# Fitting a helical minibinder to a Nudix hydrolase domain

A surface that mixes arginines, acidic groups and aromatic rings poses a chemical problem. A binder has to cover the nonpolar patches while finding partners for the polar groups it takes away from water. The target here, a Nudix hydrolase domain-containing protein, offers such a surface to a 65-residue minibinder of three helices. None of these binders has been made or assayed, and both their structures and the effects on binding are computed.

Target sequence: MANRQLRVAAYAVCIQDSRILLARWVGPDSKLWTMPGGGIRHGEDPYDAAIREVEEETGYTVEIDDLLGIDSVHHRYARRRGRDADFHGLRVVYTAHVVGGQLRHETNGSTDQAAWIELDRVAELPRVPLVDIALSLHQTRPAQGRVQTPA

Starting binder: DEFTEEEEDDMDEILEIMFSSPKLVELFEALRLEFIKKNGPGVDVKYLRKFFKYLRKELDEVLKR

A model of the two together, with the target as the first chain:
């Protein structure tokens, strides 16, 4: 039987003055920009998780404006020995605006920098696919909150 | 060519860690795309060995933080 894991995460798209708030993931060979957000805690509303994660990663306090959508991701790797790796993630994406706090960089987490990035420069940045998914949701505002998946 | 048992165990550990949280899955998704960009797609043992060595290197750095 596969080792099935279902996880829920929440993220916030904050766009103001033609800039988007992003955090930077750091590895030895690349630095990758990602959406502020992360896994919900047991018993935590995704709404509250998005607010908490934005504060942890960026220093800002935000208010949620709208639900943009839910992105579903599934990764499975069959193994000849042991259990298959089988991950299913639901990524709840909100849009939000800053109401307080100040930009700071996380010192003990997986990200090393937060910044406002010009929207027209996002395509130039090394980034996780979720950044593009979140921007697509923000730009198209699909009524059913579903990201269109290319064939 | 086949994976050794030790290599299979290491690959299993890498996947278990990468899939343990949504943030690490975001990293996995990006690293997979970057690897494909540099090396093309592949499925054979030699290709996957290289891919998992790349994943291990990136994961170890992230977990030190």
């Amino acid at each position: 039987m596969a080792n099935r894991q279902l996880r829920v995460a929440a993220y916030a798209v904050c766009i103001q003055d033609s800039r988007i708030l992003l955090a930077r993931w750091v590895g030895p060979d690349s630095k990758l920009w990602t959406m502020p957000g992360g896994g919900i805690r047991h018993g935590e509303d995704p709404y509250d998780a998005a607010i908490r994660e934005v504060e942890e990663e960026t220093g800002y306090t935000v208010e949620i404006d709208d639900l943009l959508g839910i992105d579903s991701v599934h990764h499975r790797y069959a193994r000849r020995r042991g259990r298959d790796a089988d991950f299913h993630g639901l990524r709840v994406v909100y849009t939000a605006h800053v109401v307080g706090g100040q930009l700071r960089h996380e010192t003990n987490g997986s990200t090393d920098q937060a910044a406002w990035i010009e929207l027209d420069r996002v395509a130039e940045l090394p980034r996780v696919p979720l950044v593009d998914i979140a921007l697509s949701l923000h730009q198209t505002r699909p009524a059913q909150g579903r990201v269109q998946t290319p064939a | 060519d086949e994976f050794t048992e030790e290599e299979e165990d290491d690959m299993d550990e890498i996947l278990e860690i990468m899939f343990s949280s949504p943030k690490l899955v975001e990293l996995f998704e990006a690293l997979r795309l970057e690897f494909i960009k540099k090396n093309g797609p592949g499925v054979d043992v030699k290709y996957l060995r290289k891919f998992f060595k790349y994943l291990r290197k990136e994961l170890d750095e992230v977990l030190k933080r």

Each candidate is made from the running best, initially the starting binder, and compared with it. Its mutations carry forward only if it takes over that role.

## Helix 2 and the turn leading into it

What does K23Y/R32M do to the starting binder? Predicted affinity falls sharply. The binder's Lys23 forms a salt bridge with target Glu57, hydrogen-bonds to the backbone of Met35 and Gly37, and rests against Trp25 and Gly38, whereas binder Arg32 only grazes target Tyr77. The candidate has no reliable bound arrangement. Tyrosine cannot replace a charged amine in that polar pocket, which makes K23Y the likelier cause, though the mutations are not separated.

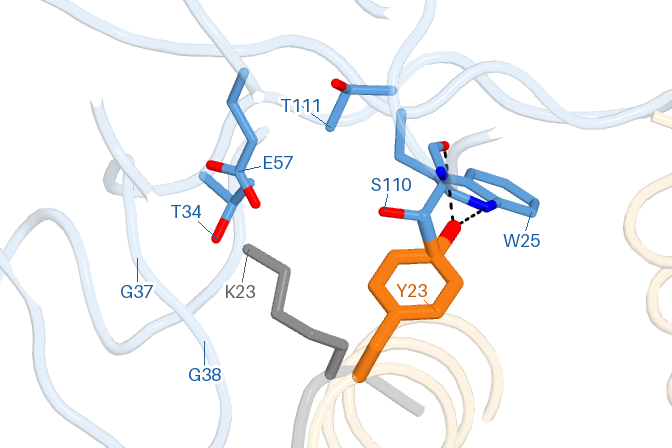
K23Y beside target Trp25, Gly37, Gly38 and Glu57, with the old side chain in gray, the new one in orange and target residues in blue. In every panel, a dashed line is a polar contact in that particular model; the discussion ignores those that don't recur across predictions.

How does S20K/K46E fare? The predicted effect is positive, and this candidate becomes the running best. Binder Lys20 keeps the backbone hydrogen bond that serine makes to target Arg7, and position 46 has no lasting contact with either charge. Elsewhere, binder Phe52 comes to rest on target Tyr77. The contacts at the mutated positions do not explain the gain.

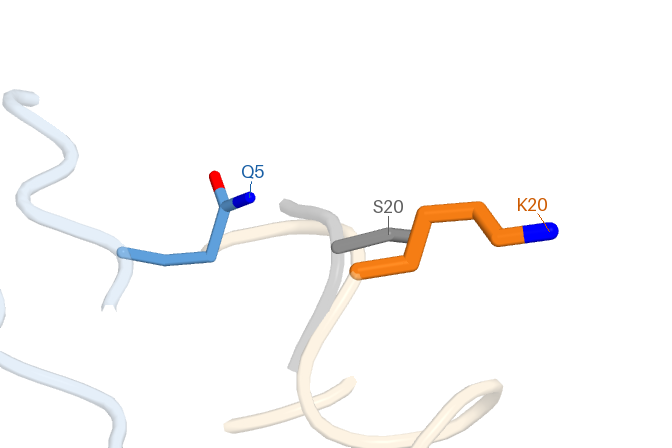
S20K, shown with target Gln5.

What follows from E26Y/F52W? By the model, this candidate is far less likely to bind. Binder Glu26 hydrogen-bonds to target Tyr11 and Thr34 and lies against Val128, while Phe52 on helix 3 meets target Tyr77. With both enlarged, the binder cannot be placed with confidence. Loss of the carboxylate, crowding by either ring, or both could be responsible.

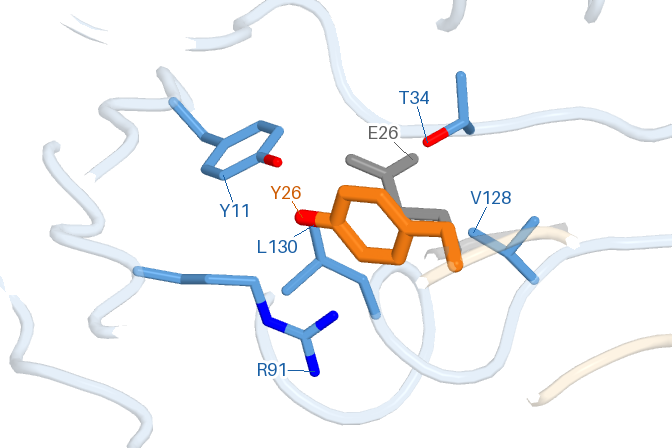
E26Y laid onto the earlier design's pose, near target Tyr11, Thr34 and Val128.

Does M11Q/E29R help or hurt? Its predicted effect is strongly negative. In the running best, Met11 leans on target Arg79, and Glu29 pairs with target Arg91, hydrogen-bonds to His75 and touches Pro129. No dependable complex emerges for the candidate. An arginine at position 29 would face another positive charge, a plausible source of repulsion, although M11Q may contribute.

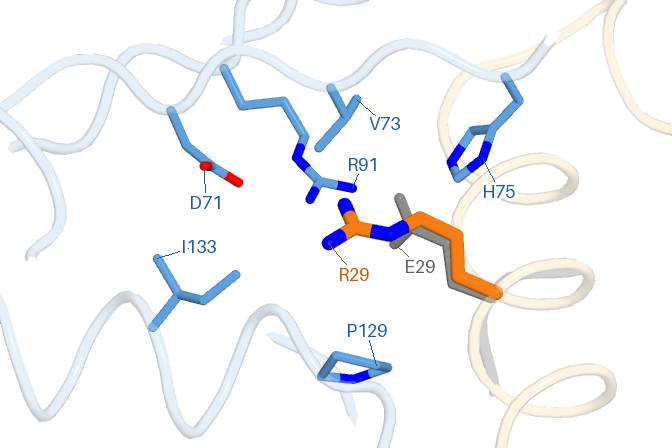
E29R superimposed on the earlier design's pose, with target His75, Arg91 and Pro129.

How do the branched side chains of E26I/R32V perform? A much weaker binder is expected. Isoleucine cannot make the hydrogen bonds of binder Glu26 to target Tyr11 and Thr34, and the candidate's placement is uncertain. Since binder Arg32 has only a glancing contact to lose, suspicion falls mainly on E26I.

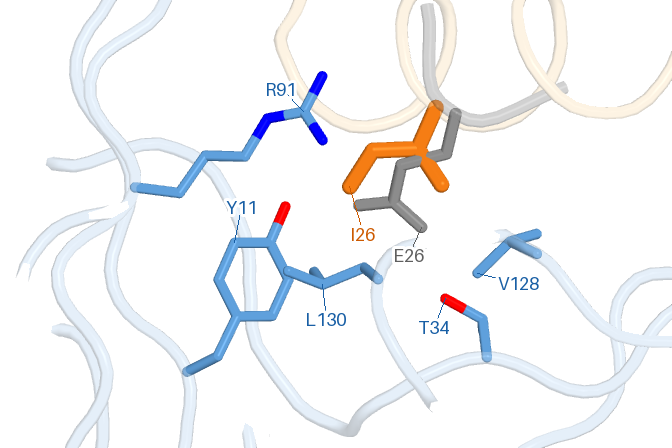
E26I among target Tyr11, Thr34, Arg91 and Val128.

What about E26L/R65Y? Predicted affinity drops steeply. The mutations replace binder Glu26 and the terminal Arg65, which touches target Val26, and leave no convincing binding mode. Tyrosine, isoleucine and leucine at position 26 all fare badly alongside different second mutations. This suggests that the site favors a carboxylate despite the nonpolar target Val128 next to it.

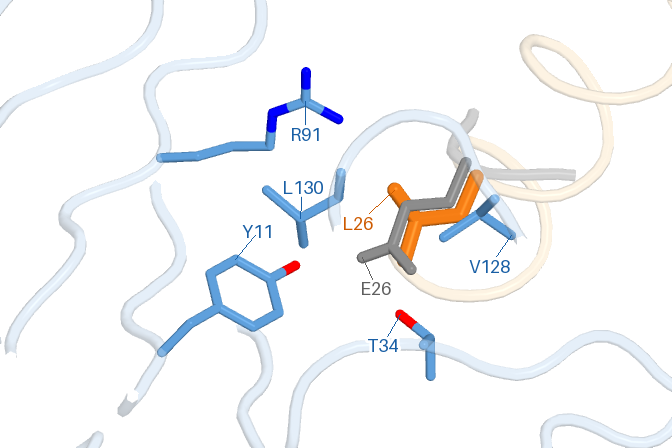
E26L with target Tyr11, Thr34, Val128 and Leu130.

Where does K20S/V43S/Y47F lead? The candidate is much less likely to bind, by the model. Binder position 20 gives up its backbone hydrogen bond to target Arg7 for a faint touch, while positions 43 and 47 stay out of steady contact. The binder shifts: its Phe19 leaves target His75 for Gln5 and Arg7, and its Glu26 loses the hydrogen bond to target Tyr11. Ser20 does bond to target Arg7 in the starting design, so the reversion alone is an incomplete explanation.

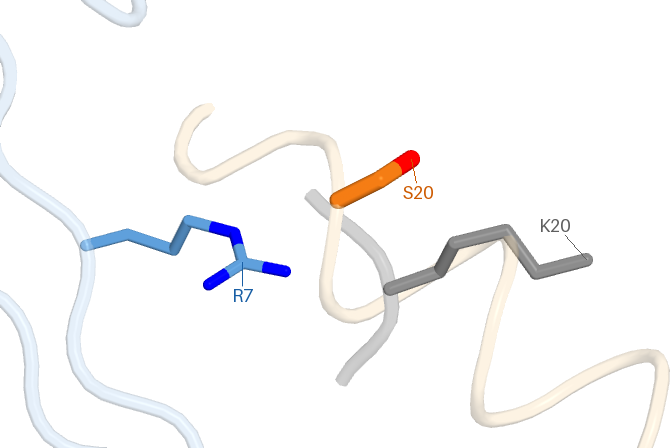
K20S next to target Arg7.

What is the effect of F19Q/E29W? It is predicted to be strongly negative. Binder Phe19 sits against target His75, Ala85 and Phe87, and binder Glu29 holds the salt bridge to target Arg91. Glutamine removes a ring from the first site and tryptophan removes a charge from the second. Either could explain why no trustworthy complex results.

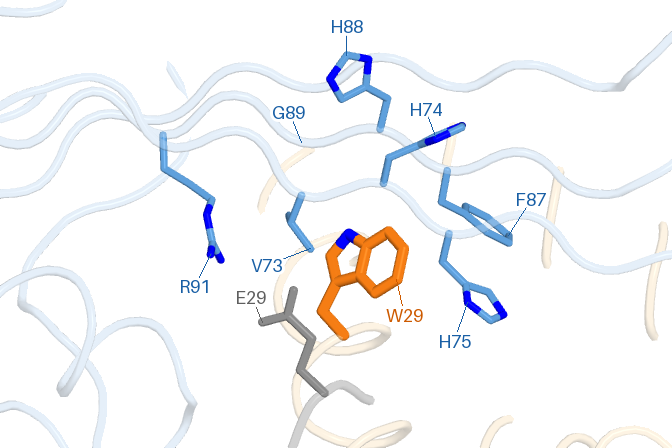
E29W near target Val73, His75, Phe87 and Arg91.

How does P22F/E34Q compare? Predicted affinity rises, and both mutations enter the running best. Binder Pro22 touches target Arg7 and Ala9; phenylalanine keeps these contacts and extends to Val8, Gly39, Phe87, Gly89 and Arg91. Binder position 34 has no steady partner before or after. The broader packing probably accounts for the gain, even though binder Glu26 loses its packing against target Tyr11.

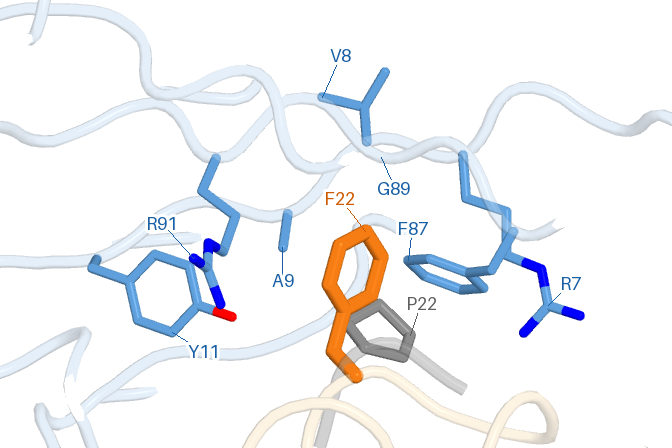
P22F with target Arg7, Val8, Ala9, Phe87 and Arg91.

## The flanking helices and the edges of the site

Does F3L/V45P make a difference? Yes, this candidate is expected to be a weaker binder. Neither position holds a steady contact in either form, though packing against target Arg79 passes from binder Met11 to Asp12. Proline might disturb helix 3, but the contacts offer no clear reason.

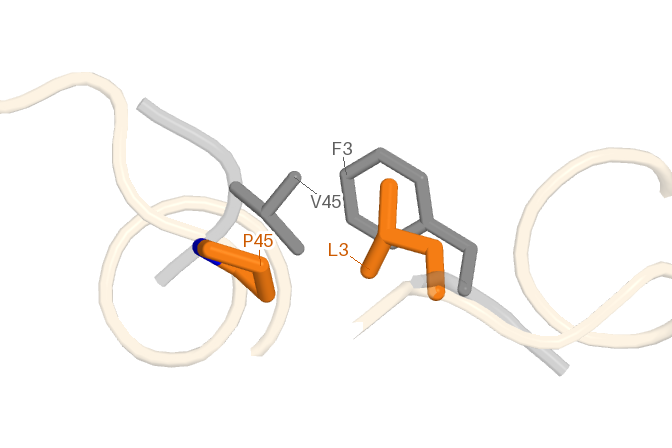
F3L/V45P, with no target residue close enough to be drawn.

What happens with M11I/V62D? Predicted affinity falls a long way. Binder Ile11 still lies against target Arg79, but Asp62 loses valine's contact with target Trp25 and finds no steady replacement. The binder also moves, taking its Leu15 off target Tyr77 and its Phe19 off target His75. Lost nonpolar packing or a β-branched residue in helix 1 could underlie the shift.

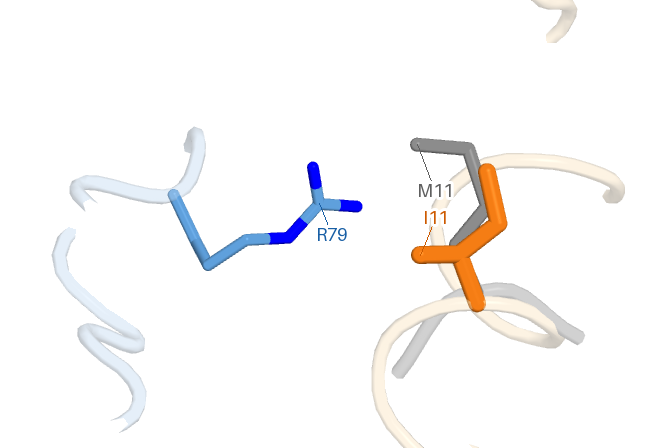
M11I beside target Arg79, with the old binder laid onto the new pose.

How does the interface respond to D12E/E29F/L63E? The predicted effect is large and negative. Binder Phe29 still touches target His75, but glutamate's hydrogen bond there and its salt bridge to Arg91 are gone. Binder Glu12 keeps a salt bridge to target Arg79 but not Arg80, and position 63 remains without a steady partner. The binder shifts, and its Glu8 lets go of target Arg79. As with arginine and tryptophan at position 29, the missing carboxylate is a reasonable suspect.

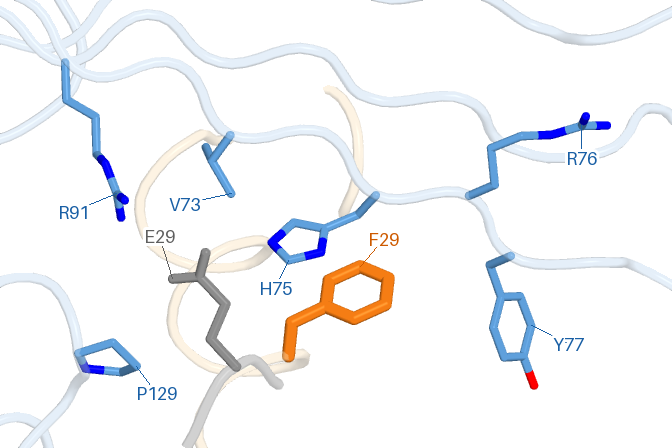
E29F with target His75, Arg91 and Pro129.

What comes of E16K/F22P/V62D? A stronger binder is expected, and all three mutations carry forward. Binder Lys16 only brushes target Asn3, and the restored Pro22 covers a smaller patch, made of target Arg7, Ala9 and Gly39. This time binder Asp62 replaces valine's packing with hydrogen bonds to target Trp25 and Ser110, while binder Asp9 switches its salt bridge from target Arg80 to Arg83. The new bonds may help, but V62D also appears in a much poorer candidate, so its value seems to depend on context.

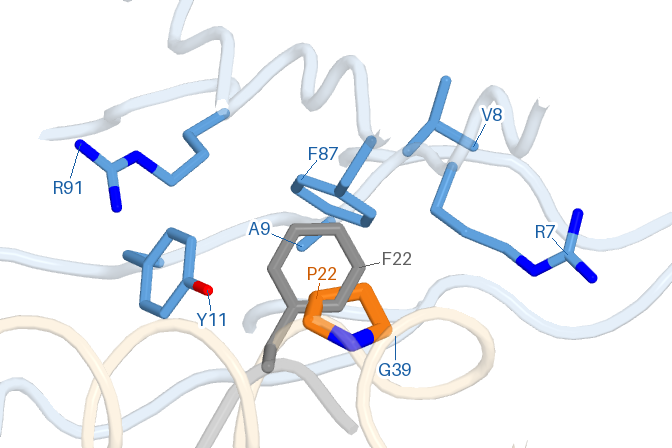
F22P near target Arg7, Ala9, Gly39 and Phe87.

## Helix 1 along the arginine-rich loop and the adjoining strand

What does D12K/L59Y bring? By the model, binding becomes far less likely. Binder Asp12 forms salt bridges with target Arg79 and Arg83, and binder Leu59 rests on target Trp25. The candidate has no well-defined position on the target. Lysine is probably repelled by the arginines, and the larger tyrosine may fit poorly against the tryptophan.

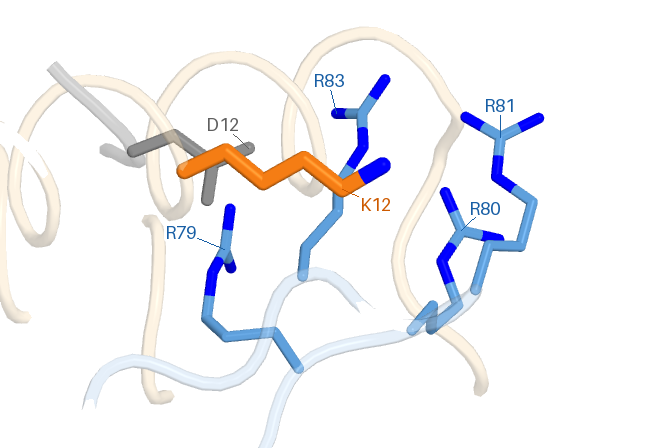
D12K laid onto the earlier design's pose, with target Arg79, Arg80, Arg81 and Arg83.

How does D12E/A30T turn out? Predicted affinity declines sharply. Glutamate keeps the charge of binder Asp12 but lengthens its reach, while threonine adds bulk and a hydroxyl where binder Ala30 meets target Leu32 and Val128. No reliable complex is found. Altered salt-bridge geometry and crowding at position 30 are both plausible causes.

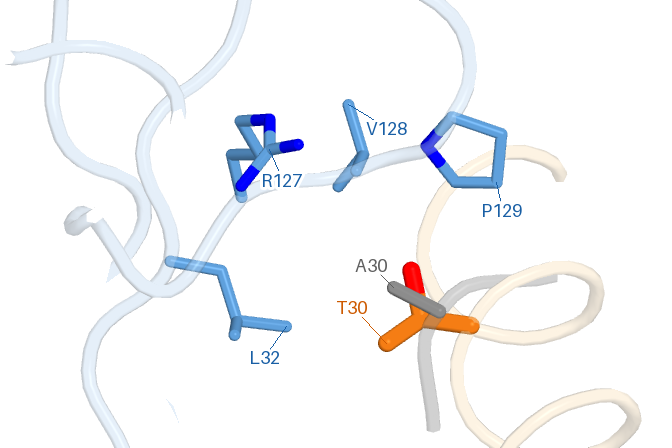
A30T among target Leu32, Arg127, Val128 and Pro129.

Which way does D12Q/K16W/K57Y move the prediction? Toward a much weaker expected binder. The mutations remove the charges that link binder Asp12 to target Arg79 and Arg83, and binder Lys57 to target Asp29. They also put a bulky ring where binder Lys16 skims target Asn3. The candidate's placement is unresolved, and the lost charge pairs are a likely reason.

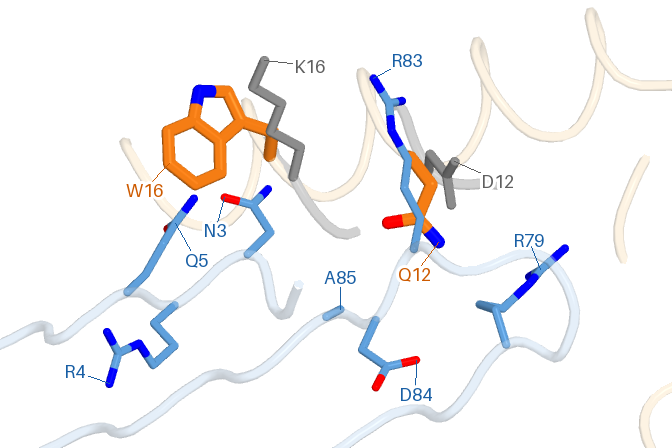
D12Q/K16W near target Asn3, Gln5, Arg79 and Arg83.

What is the result of F19L/V25S/E58H? The predicted effect is heavily negative. In the running best, Phe19 lies across target Gln5, Ala85, Asp86 and Phe87, and binder Val25 also meets Phe87. Binder Glu58 hydrogen-bonds to the backbone of target Asp29 and Ser30, despite the like charge of Asp29. The candidate settles into no credible complex, so any relief of that repulsion appears outweighed by lost packing or hydrogen bonds.

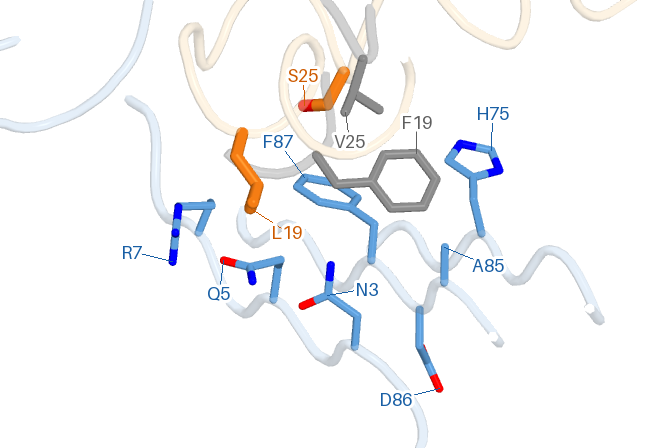
F19L/V25S superimposed on the earlier design's pose, with target Gln5, Ala85, Asp86 and Phe87.

How does E5W/D12Q/F19L fare? Predicted affinity falls far below that of the running best. Binder Glu5 pairs with target Arg81 and Arg83, alongside the salt bridges of binder Asp12. Both acids are lost, together with the ring of binder Phe19, and the bound arrangement becomes uncertain. Reduced attraction to the loop and poorer packing on the strand may both play a part.

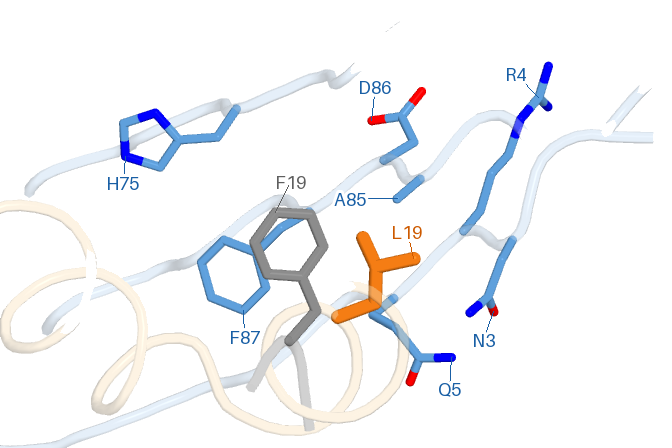
F19L laid onto the earlier design's pose, beside target Gln5, His75, Ala85 and Phe87.

## The interface as a whole

The best design overall is the candidate made by E16K/F22P/V62D. It differs from the start by E16K/S20K/E34Q/K46E/V62D, with position 22 back at proline. Its interface is modelled with confidence, and it is expected to be a much stronger binder than the starting design.

Its sequence: DEFTEEEEDDMDEILKIMFKSPKLVELFEALRLQFIKKNGPGVDVEYLRKFFKYLRKELDEDLKR

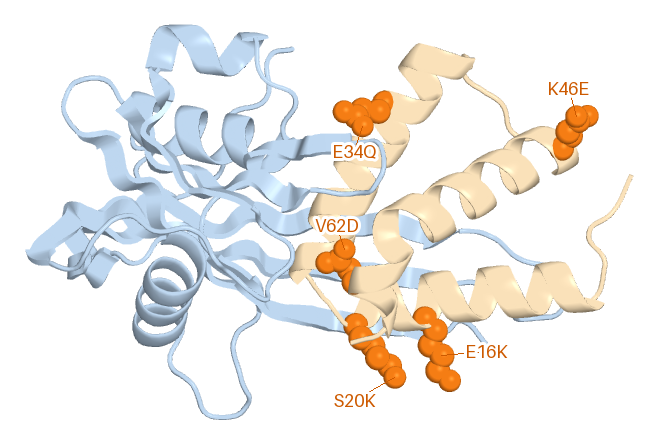
The whole final complex, with the target in pale blue, the binder in pale orange and the side chains that differ from the start as orange spheres.

Because every candidate combines mutations, the preferences of single positions are inferences. On helix 2, the predictions favor charged side chains with specific partners: Lys23 for target Glu57 and the nearby backbone, Glu26 for target Tyr11, and Glu29 for target His75 and Arg91. A small Ala30 suits the space by target Leu32 and Val128, while position 22 accepts proline or phenylalanine.

On helix 1, they favor an acidic face of Glu5, Glu8, Asp9 and Asp12 toward the target's arginine-rich loop, and an aromatic Phe19 over target Ala85 and Phe87. On helix 3, the favored design sets Lys57 against target Asp29, with Leu59 packing against target Trp25 and Asp62 hydrogen-bonding to it.

The predictions argue against trading the charged anchors for nonpolar or aromatic bulk, placing positive charges opposite the target's arginines, and removing the ring at binder position 19. Even lengthening binder Asp12 to glutamate appears only in poorer candidates, so reach may matter as well as charge.